Editing a nanobody against the loops of a RidA protein

The target is a RidA family protein from Chloroflexota: MAQKKVINPRSLPQLGLPLSPGIRMGNLVFVSGIVARPDPATGQWEPDIRAQVRSCLENIRTILEEGGTSLGHVVSVTSYLKDRRFFDAYNGVYREFFPADPPARTTVQAELMRPEILVEISCIAAVPPQGA

The starting binder is a nanobody of 122 residues: QVQLQESGGGLVQAGDSLRLSCTTSGSIFGIFLMGWFRQAPGEEREFGASIFGNGATYYADSVKGRFTISRDNAKNTVYLQMNSLKAEDTAVYYCAAYALNYDEDSPSRRYWGQGTQVTVSS

Predicted structure:
């Protein structure tokens, strides 16, 4: 009997929106659409797509690890890019985080909820079985 | 339309502790980040520490380990606990708040308090 468990790392900044960074249900972890961390000194987002993708994937990794899994167990990724011309830069950083057996993936161009946000990534990961 | 009021500054001896407070009032919706900056005479205002609404904290290297930022959301107040103070910590300390409105295209707005003087004598 699986129950919904919220994954909300204290180490990750939140913008006060009504969402959980992650939800664990049984052997699956669902990660919200995650954006880059704003600069904690200026409150602004770095206007560089590679920096934002890296920050976003680092945030996802933290959520997954607190949820009992890892990037290596991600099975599905959905990514939203503000500009389709970011695709090569996005892939360059992405492959550093998913170097082997990459997950299933959808990538589309979309207007995001703030003009300074260049990328938003959501994913689903499996949780490996515990021994016994 | 966000008002910030700092308190807790003063004159102390090297090695002492001080606790600064910053209370927000007015239109506090959208505030997602608060922080402390400091400005020594003849220098630019520099980042000290910041805290997000969920409690995530960040520190400049010069104060890490000695200063602790915290918040009391019920009182709309952010604190800076300053321990092991040094003469180099002498500055005017400014509270900052950052607010975001999703109905607007402009970047996050930053609001400053009036500042509170901290003087550390040897």
């Amino acid at each position: 009997m699986a129950q919904k468990k919220v994954i909300n790392p204290r180490s990750l900044p939140q913008l006060g929106l009504p969402l959980s960074p992650g939800i664990r249900m049984g052997n699956l972890v669902f990660v919200s659409g995650i954006v880059a961390r704003p600069d904690p000194a200026t409150g602004q987002w770095e206007p560089d797509i590679r920096a934002q993708v890296r920050s976003c994937l680092e945030n996802i990794r933290t959520i997954l690890e607190e949820g009992g899994t890892s990037l290596g167990h991600v099975v599905s990724v959905t990514s939203y890019l503000k500009d389709r011309r970011f695709f090569d830069a996005y892939n360059g950083v992405y492959r550093e985080f998913f170097p082997a057996d990459p997950p299933a993936r959808t990538t589309v161009q979309a207007e995001l909820m703030r003009p300074e946000i260049l990328v938003e990534i959501s994913c689903i990961a499996a949780v490996p079985p515990q021994g016994a | 339309q966000v008002q910030l009021q700092e308190s807790g500054g003063g004159l102390v001896q090297a090695g002492d502790s001080l606790r600064l407070s910053c209370t927000t009032s007015g239109s506090i919706f959208g505030i997602f980040l608060m922080g402390w900056f400091r400005q020594a005479p003849g220098e630019e205002r520099e980042f000290g520490a910041s805290i997000f609404g969920n409690g995530a904290t960040y520190y400049a290297d010069s104060v890490k380990g000695r200063f602790t930022i915290s918040r009391d959301n019920a009182k709309n107040t952010v604190y800076l606990q300053m321990n092991s103070l040094k003469a180099e910590d002498t500055a005017v300390y400014y509270c900052a708040a950052y607010a975001l409105n999703y109905d607007e295209d402009s970047p996050s707005r930053r609001y400053w308090g009036q500042g509170t003087q901290v003087t550390v004598s040897s």

The site is built from three stretches of target loop: Pro9 to Leu17, Arg37 to Trp45, and Met113 to Glu116. The nanobody's CDR1 and CDR2 reach the first two, while CDR3 runs along the second and around the target's Arg114. Residues are numbered sequentially along each chain, without an antibody numbering scheme.

Every structure and effect described here is computed, and none rests on a binding measurement. Each mutant is built from the best design so far, called the reference, and compared with it. Edits are always in the binder.

The first mutant has serine in place of Phe32, in CDR1, and it scores below the reference. The phenylalanine lies against the target's Leu15, Pro38 and Gly43. Serine keeps Leu15 and adds a hydrogen bond to the backbone of the target's Gln14, but it cannot span the patch, and CDR3 loses some of its hold on Arg114. The new bond apparently does not repay the lost packing.

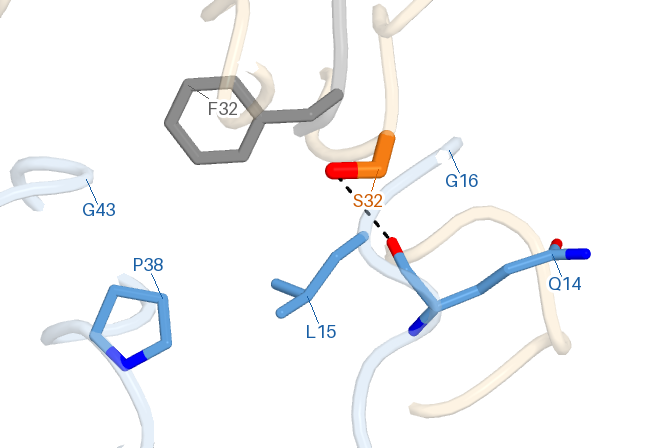
Serine in place of Phe32 near the target's Gln14, Leu15, Pro38 and Gly43, with the old side chain gray, the new one orange and target residues blue. Throughout, dashed lines are the polar contacts of just the one model drawn; the text goes by what most predictions agree on, which may be fewer bonds.

With tyrosine in place of Ser50 in CDR2 and threonine in place of Arg110 in CDR3, predicted binding is greatly reduced. Ser50 hydrogen-bonds to the backbone of the target's Pro40, while Arg110 only grazes Ala41. The mutant cannot be placed reliably on the target, so its contacts are unknown. A tyrosine may be too bulky for the serine's space, though either edit could be responsible.

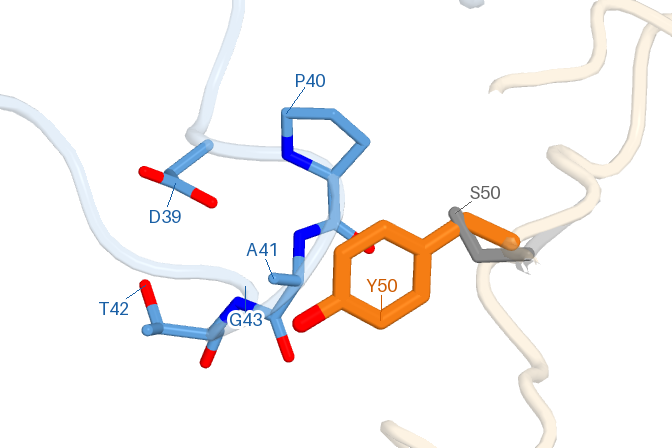
Tyrosine in place of Ser50 near the target's Asp39 to Gly43, with the mutant laid onto the reference pose.

Phenylalanine in place of Tyr58 in CDR2, together with proline in place of Ser108 in CDR3, is computed to be favorable. Without its hydroxyl, ring 58 trades a hydrogen bond to the target's Arg37 for packing against it, and stays on Pro40. Proline gives up the serine's bonds to the target's Gly43 and Gln44, except for a backbone link to Gln44, and nestles against Gln44 and Trp45. Closer nonpolar contact or a stiffer loop could explain the gain. Both edits enter the reference.

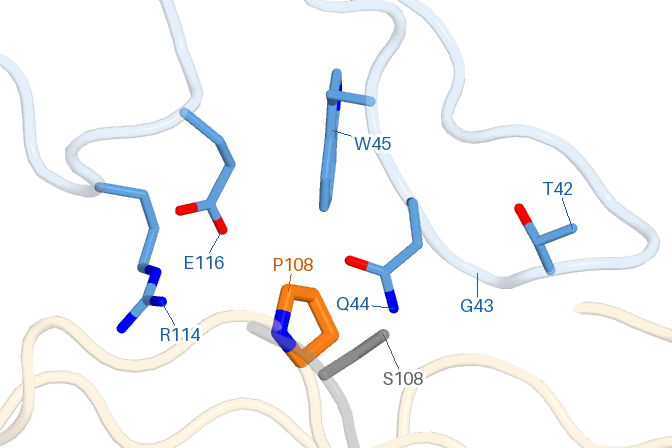
Proline in place of Ser108, with the target's Gly43, Gln44 and Trp45 among the residues shown.

Predicted affinity falls sharply with valine in place of Phe58 and aspartate in place of Leu100 in CDR3. Valine still touches the target's Pro40 but no longer reaches Arg37. Aspartate forms a salt bridge with the target's Arg114, yet loses the leucine's contact with Trp45, and the binder's Asn101 and Glu104 lose their backbone bonds to that arginine. The charge pair seems too little to offset these losses.

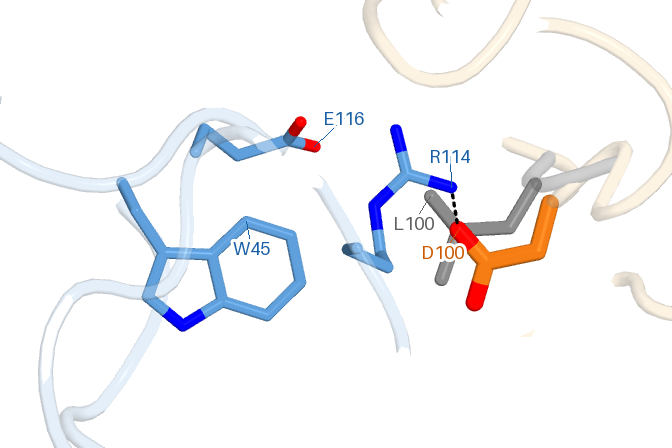
Aspartate in place of Leu100, beside the target's Trp45, Arg114 and Glu116.

A mutant with histidine in place of Tyr98 and tryptophan in place of Tyr102, both in CDR3, scores above the reference. Histidine moves a hydrogen bond from the target's Ala41 backbone to that of Thr42, and still rests on Thr42 and Gly43. Tryptophan keeps the tyrosine's contacts with the target's Leu17, Met113 and Arg114 and extends to Leu15, as suits a larger ring on a mostly greasy surface. The binder's Asp105 also gains a backbone bond to Arg114. The credit cannot be divided, and both edits are carried forward.

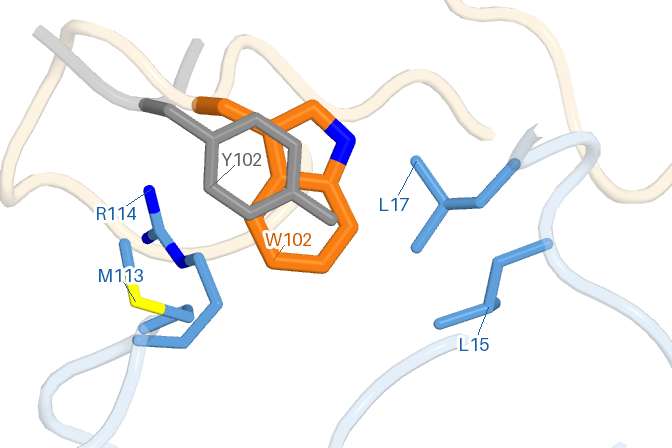
Tryptophan in place of Tyr102, among the target's Leu15, Leu17, Met113 and Arg114.

Further along CDR3, asparagine in place of Asp105 and lysine in place of Pro107 are computed to be strongly unfavorable. Asp105 binds the target's Arg114 through its backbone and lies against Pro115, whereas asparagine merely brushes Pro115. Neither proline nor lysine makes much contact at 107. The pair removes a negative charge and adds a positive one near an arginine, and it may also loosen the loop.

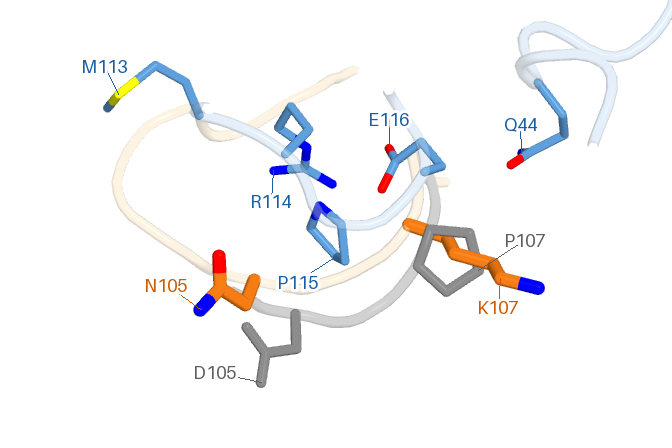
Asparagine in place of Asp105 and lysine in place of Pro107, near the target's Gln44 and Met113 to Glu116.

Tryptophan in place of Phe32, combined with alanine in place of Ser106 in CDR3, scores far below the reference. The edited positions offer little explanation: tryptophan covers the same Leu15, Pro38 and Gly43 on the target, and alanine keeps the backbone bond to Arg114. The losses lie elsewhere, as the binder's Asp105 leaves Arg114 and Pro115, and its Phe58 leaves Pro13. Either edit might have nudged the loops out of position.

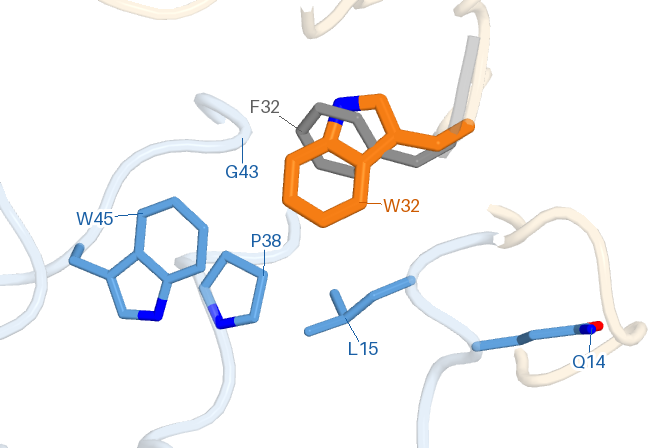
Tryptophan in place of Phe32, with the target's Gln14, Leu15, Pro38, Gly43 and Trp45.

When the binder carries proline in place of Asp105 and phenylalanine in place of Arg110, predicted binding is much reduced. Position 105 loses all lasting contact with the target. In this reference, Arg110 hydrogen-bonds to the backbone of the target's Ala41, and phenylalanine replaces that bond with packing on Ala41 and Thr42. New contacts appear elsewhere in CDR3, but they apparently do not compensate for the lost backbone interactions.

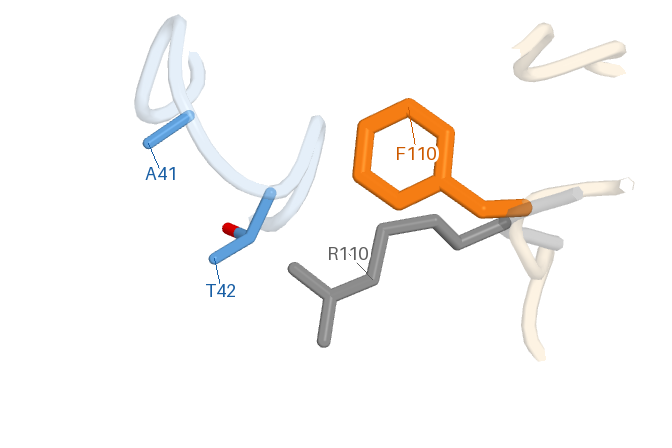
Phenylalanine in place of Arg110, next to the target's Ala41 and Thr42.

Valine in place of Pro108, as a single edit, scores below the reference. It keeps the backbone bond to the target's Gln44 but packs against Gly43 and Gln44, where proline meets Gln44 and Trp45. The binder's His98 also loses its bond to Thr42. Since both side chains are small and nonpolar, proline's advantage probably lies in its ring, which restricts the backbone and fits against Trp45.

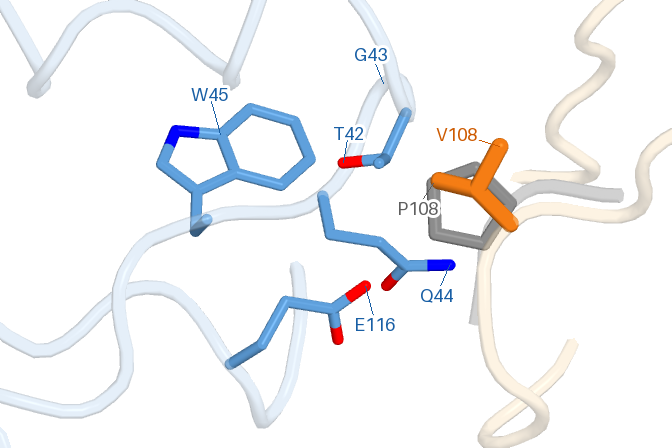
Valine in place of Pro108, near the target's Thr42 to Trp45 and Glu116.

In CDR2, serine in place of Gly55 and asparagine in place of Phe58 make predicted affinity fall steeply. Serine gains a hydrogen bond to the backbone of the target's Arg10, which glycine hardly touches. Asparagine, however, keeps only Pro40 of the ring's partners, losing Pro13 and Arg37, and the binder's Asn54 comes away from the target's Leu12 and Gln14. The missing ring could be the cause, as could a turn that needs glycine's flexibility.

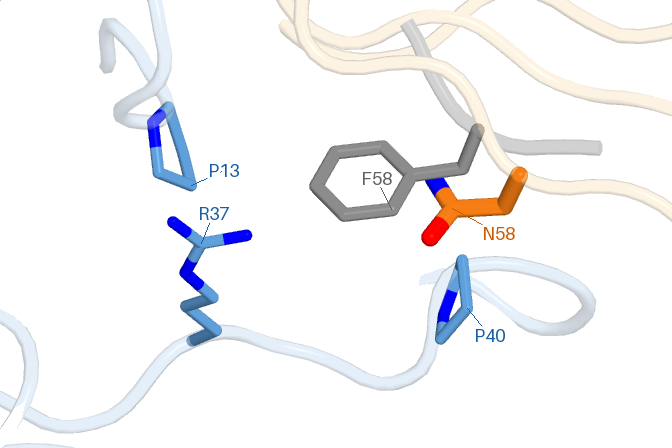
Asparagine in place of Phe58, with the target's Pro13, Arg37 and Pro40.

Isoleucine in place of Phe52 in CDR2, paired with asparagine in place of Ser106, is computed to be highly unfavorable. No dependable model of the complex emerges. In the reference, Phe52 sits among the target's Pro13, Pro38 and Pro40, and Ser106 bonds to Arg114 through its backbone. Flat aromatic rings stack well on prolines, so a branched isoleucine may fit poorly, but the asparagine cannot be ruled out.

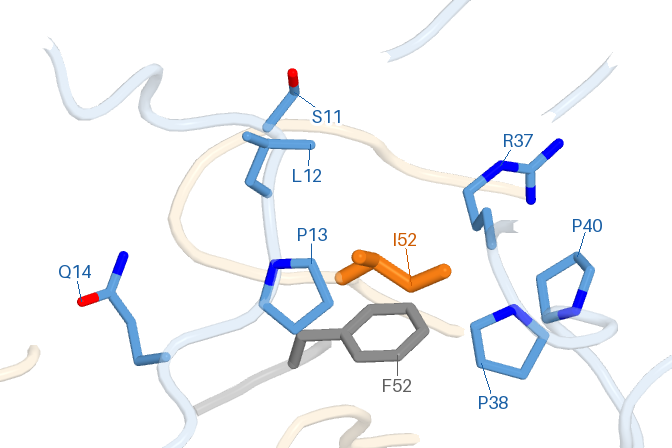
Isoleucine in place of Phe52, with the target's Pro13, Pro38, Pro40 and nearby residues.

Another mutant has valine in place of Phe58, now with tryptophan in place of Asn101 in CDR3, and it scores far below the reference. Valine again reaches only the target's Pro40. Tryptophan keeps the backbone bond to Arg114 but gains nothing for its bulk, while the binder's Asp105 loses its contacts. Every mutant with a smaller residue at 58 has fared badly, which suggests the ring matters, although each carries a second edit.

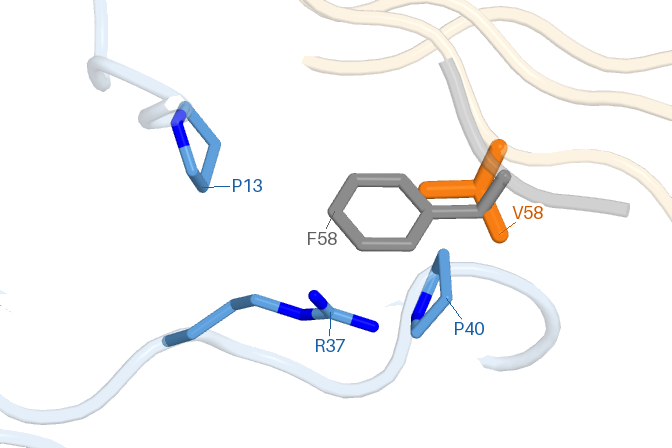
Valine in place of Phe58, beside the target's Pro13, Arg37 and Pro40.

With tyrosine in place of His98 and glutamate in place of Ser106, predicted binding is essentially unchanged, and the reference stays. Tyrosine returns the hydrogen bond from the target's Thr42 to Ala41, while the binder's Arg110 loses its own bond there. Glutamate retains the backbone link to Arg114. Unless the two effects cancel, position 98 accepts either ring and position 106 does not require serine.

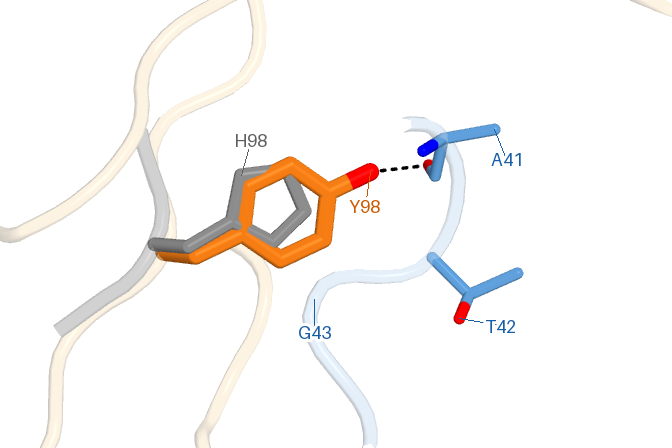
Tyrosine in place of His98, near the target's Ala41, Thr42 and Gly43.

Predicted affinity falls with glutamine in place of Trp102. The tryptophan covers the target's Leu15, Leu17, Met113 and Arg114, whereas the flexible, polar glutamine settles on none of them. The binder's Asn101 and Glu104 also lose their backbone bonds to Arg114. This single edit suggests that the ring both buries nonpolar surface and steadies the surrounding loop.

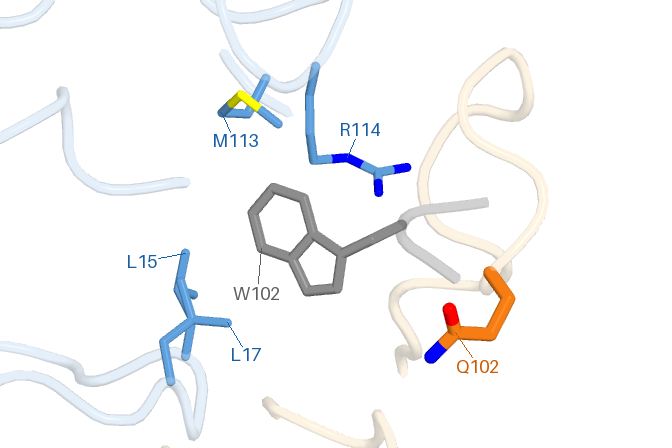
Glutamine in place of Trp102, with the target's Leu15, Leu17, Met113 and Arg114.

Aspartate in place of Asn54 in CDR2 and glycine in place of Asp105 are computed to be very unfavorable. Asn54 hydrogen-bonds to the backbone of the target's Leu12 and Gln14. Aspartate, which lacks the amide's donor group, instead forms a salt bridge with Arg37, and the binder shifts on the target. Its Phe32 leaves Leu15, and its Phe52 and Phe58 leave Pro13. Glycine also loses the bond to Arg114, so the damage may come from either loop.

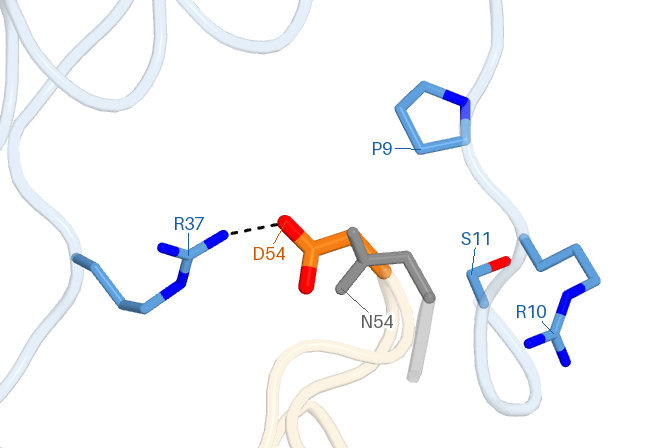
Aspartate in place of Asn54 near the target's Pro9, Arg10, Ser11 and Arg37, with the old binder laid onto the new pose.

With isoleucine in place of Gly53 in CDR2, predicted binding is improved. Glycine makes no persistent contact, while isoleucine packs against the target's Leu15, already touched by the binder's Phe32 and Trp102. No other contact changes, so the gain most likely comes from covering more of that leucine. The edit joins the reference.

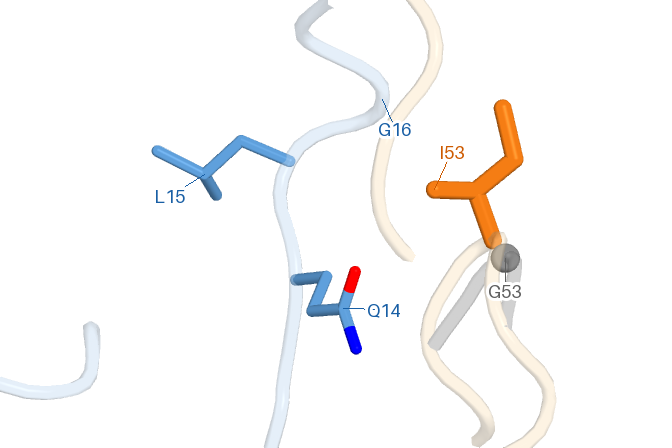
Isoleucine in place of Gly53, beside the target's Gln14, Leu15 and Gly16.

That mutant is the best design overall. It scores far above the starting nanobody, has a confidently modelled interface, and differs from the start by Ile53, Phe58, His98, Trp102 and Pro108.

Its sequence is: QVQLQESGGGLVQAGDSLRLSCTTSGSIFGIFLMGWFRQAPGEEREFGASIFINGATFYADSVKGRFTISRDNAKNTVYLQMNSLKAEDTAVYYCAAHALNWDEDSPPRRYWGQGTQVTVSS

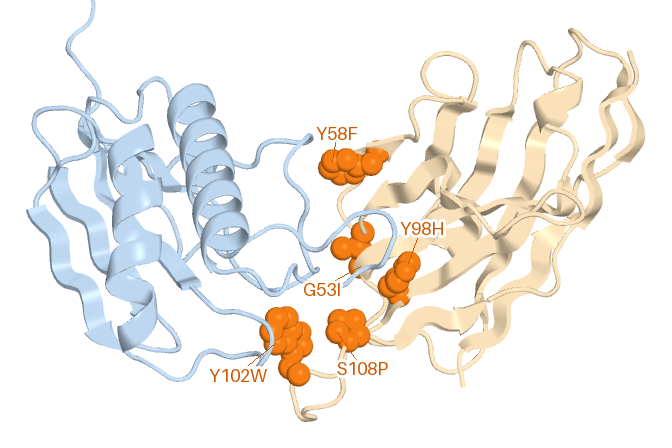
The whole final complex, with the target pale blue, the binder pale orange and the side chains that differ from the start as orange spheres.

Against this target, the predictions favor nonpolar cover for the leucines and prolines of its loops. The target's Leu15 is best served by the binder's Phe32, Ile53 and Trp102, with the tryptophan also spanning Leu17 and Met113. The target's Pro13 and Pro40 appear to want aromatic rings at binder positions 52 and 58, and proline at 108 suits its Gln44 and Trp45.

The favored polar contacts mostly involve backbone atoms. The binder's Ser50, Asn54 and histidine or tyrosine at 98 bond to the target's main chain, while the CDR3 backbone at 101 and 104 to 106 holds the target's Arg114. Asp105 seems worth keeping, as every mutant replacing it scores far lower, though always alongside another edit.

The predictions argue against small polar residues at 32 and 102 and, less conclusively, against shrinking the rings at 52 and 58 or adding bulk at 50. They also discourage buying a new salt bridge or hydrogen bond at the cost of existing packing and backbone contacts.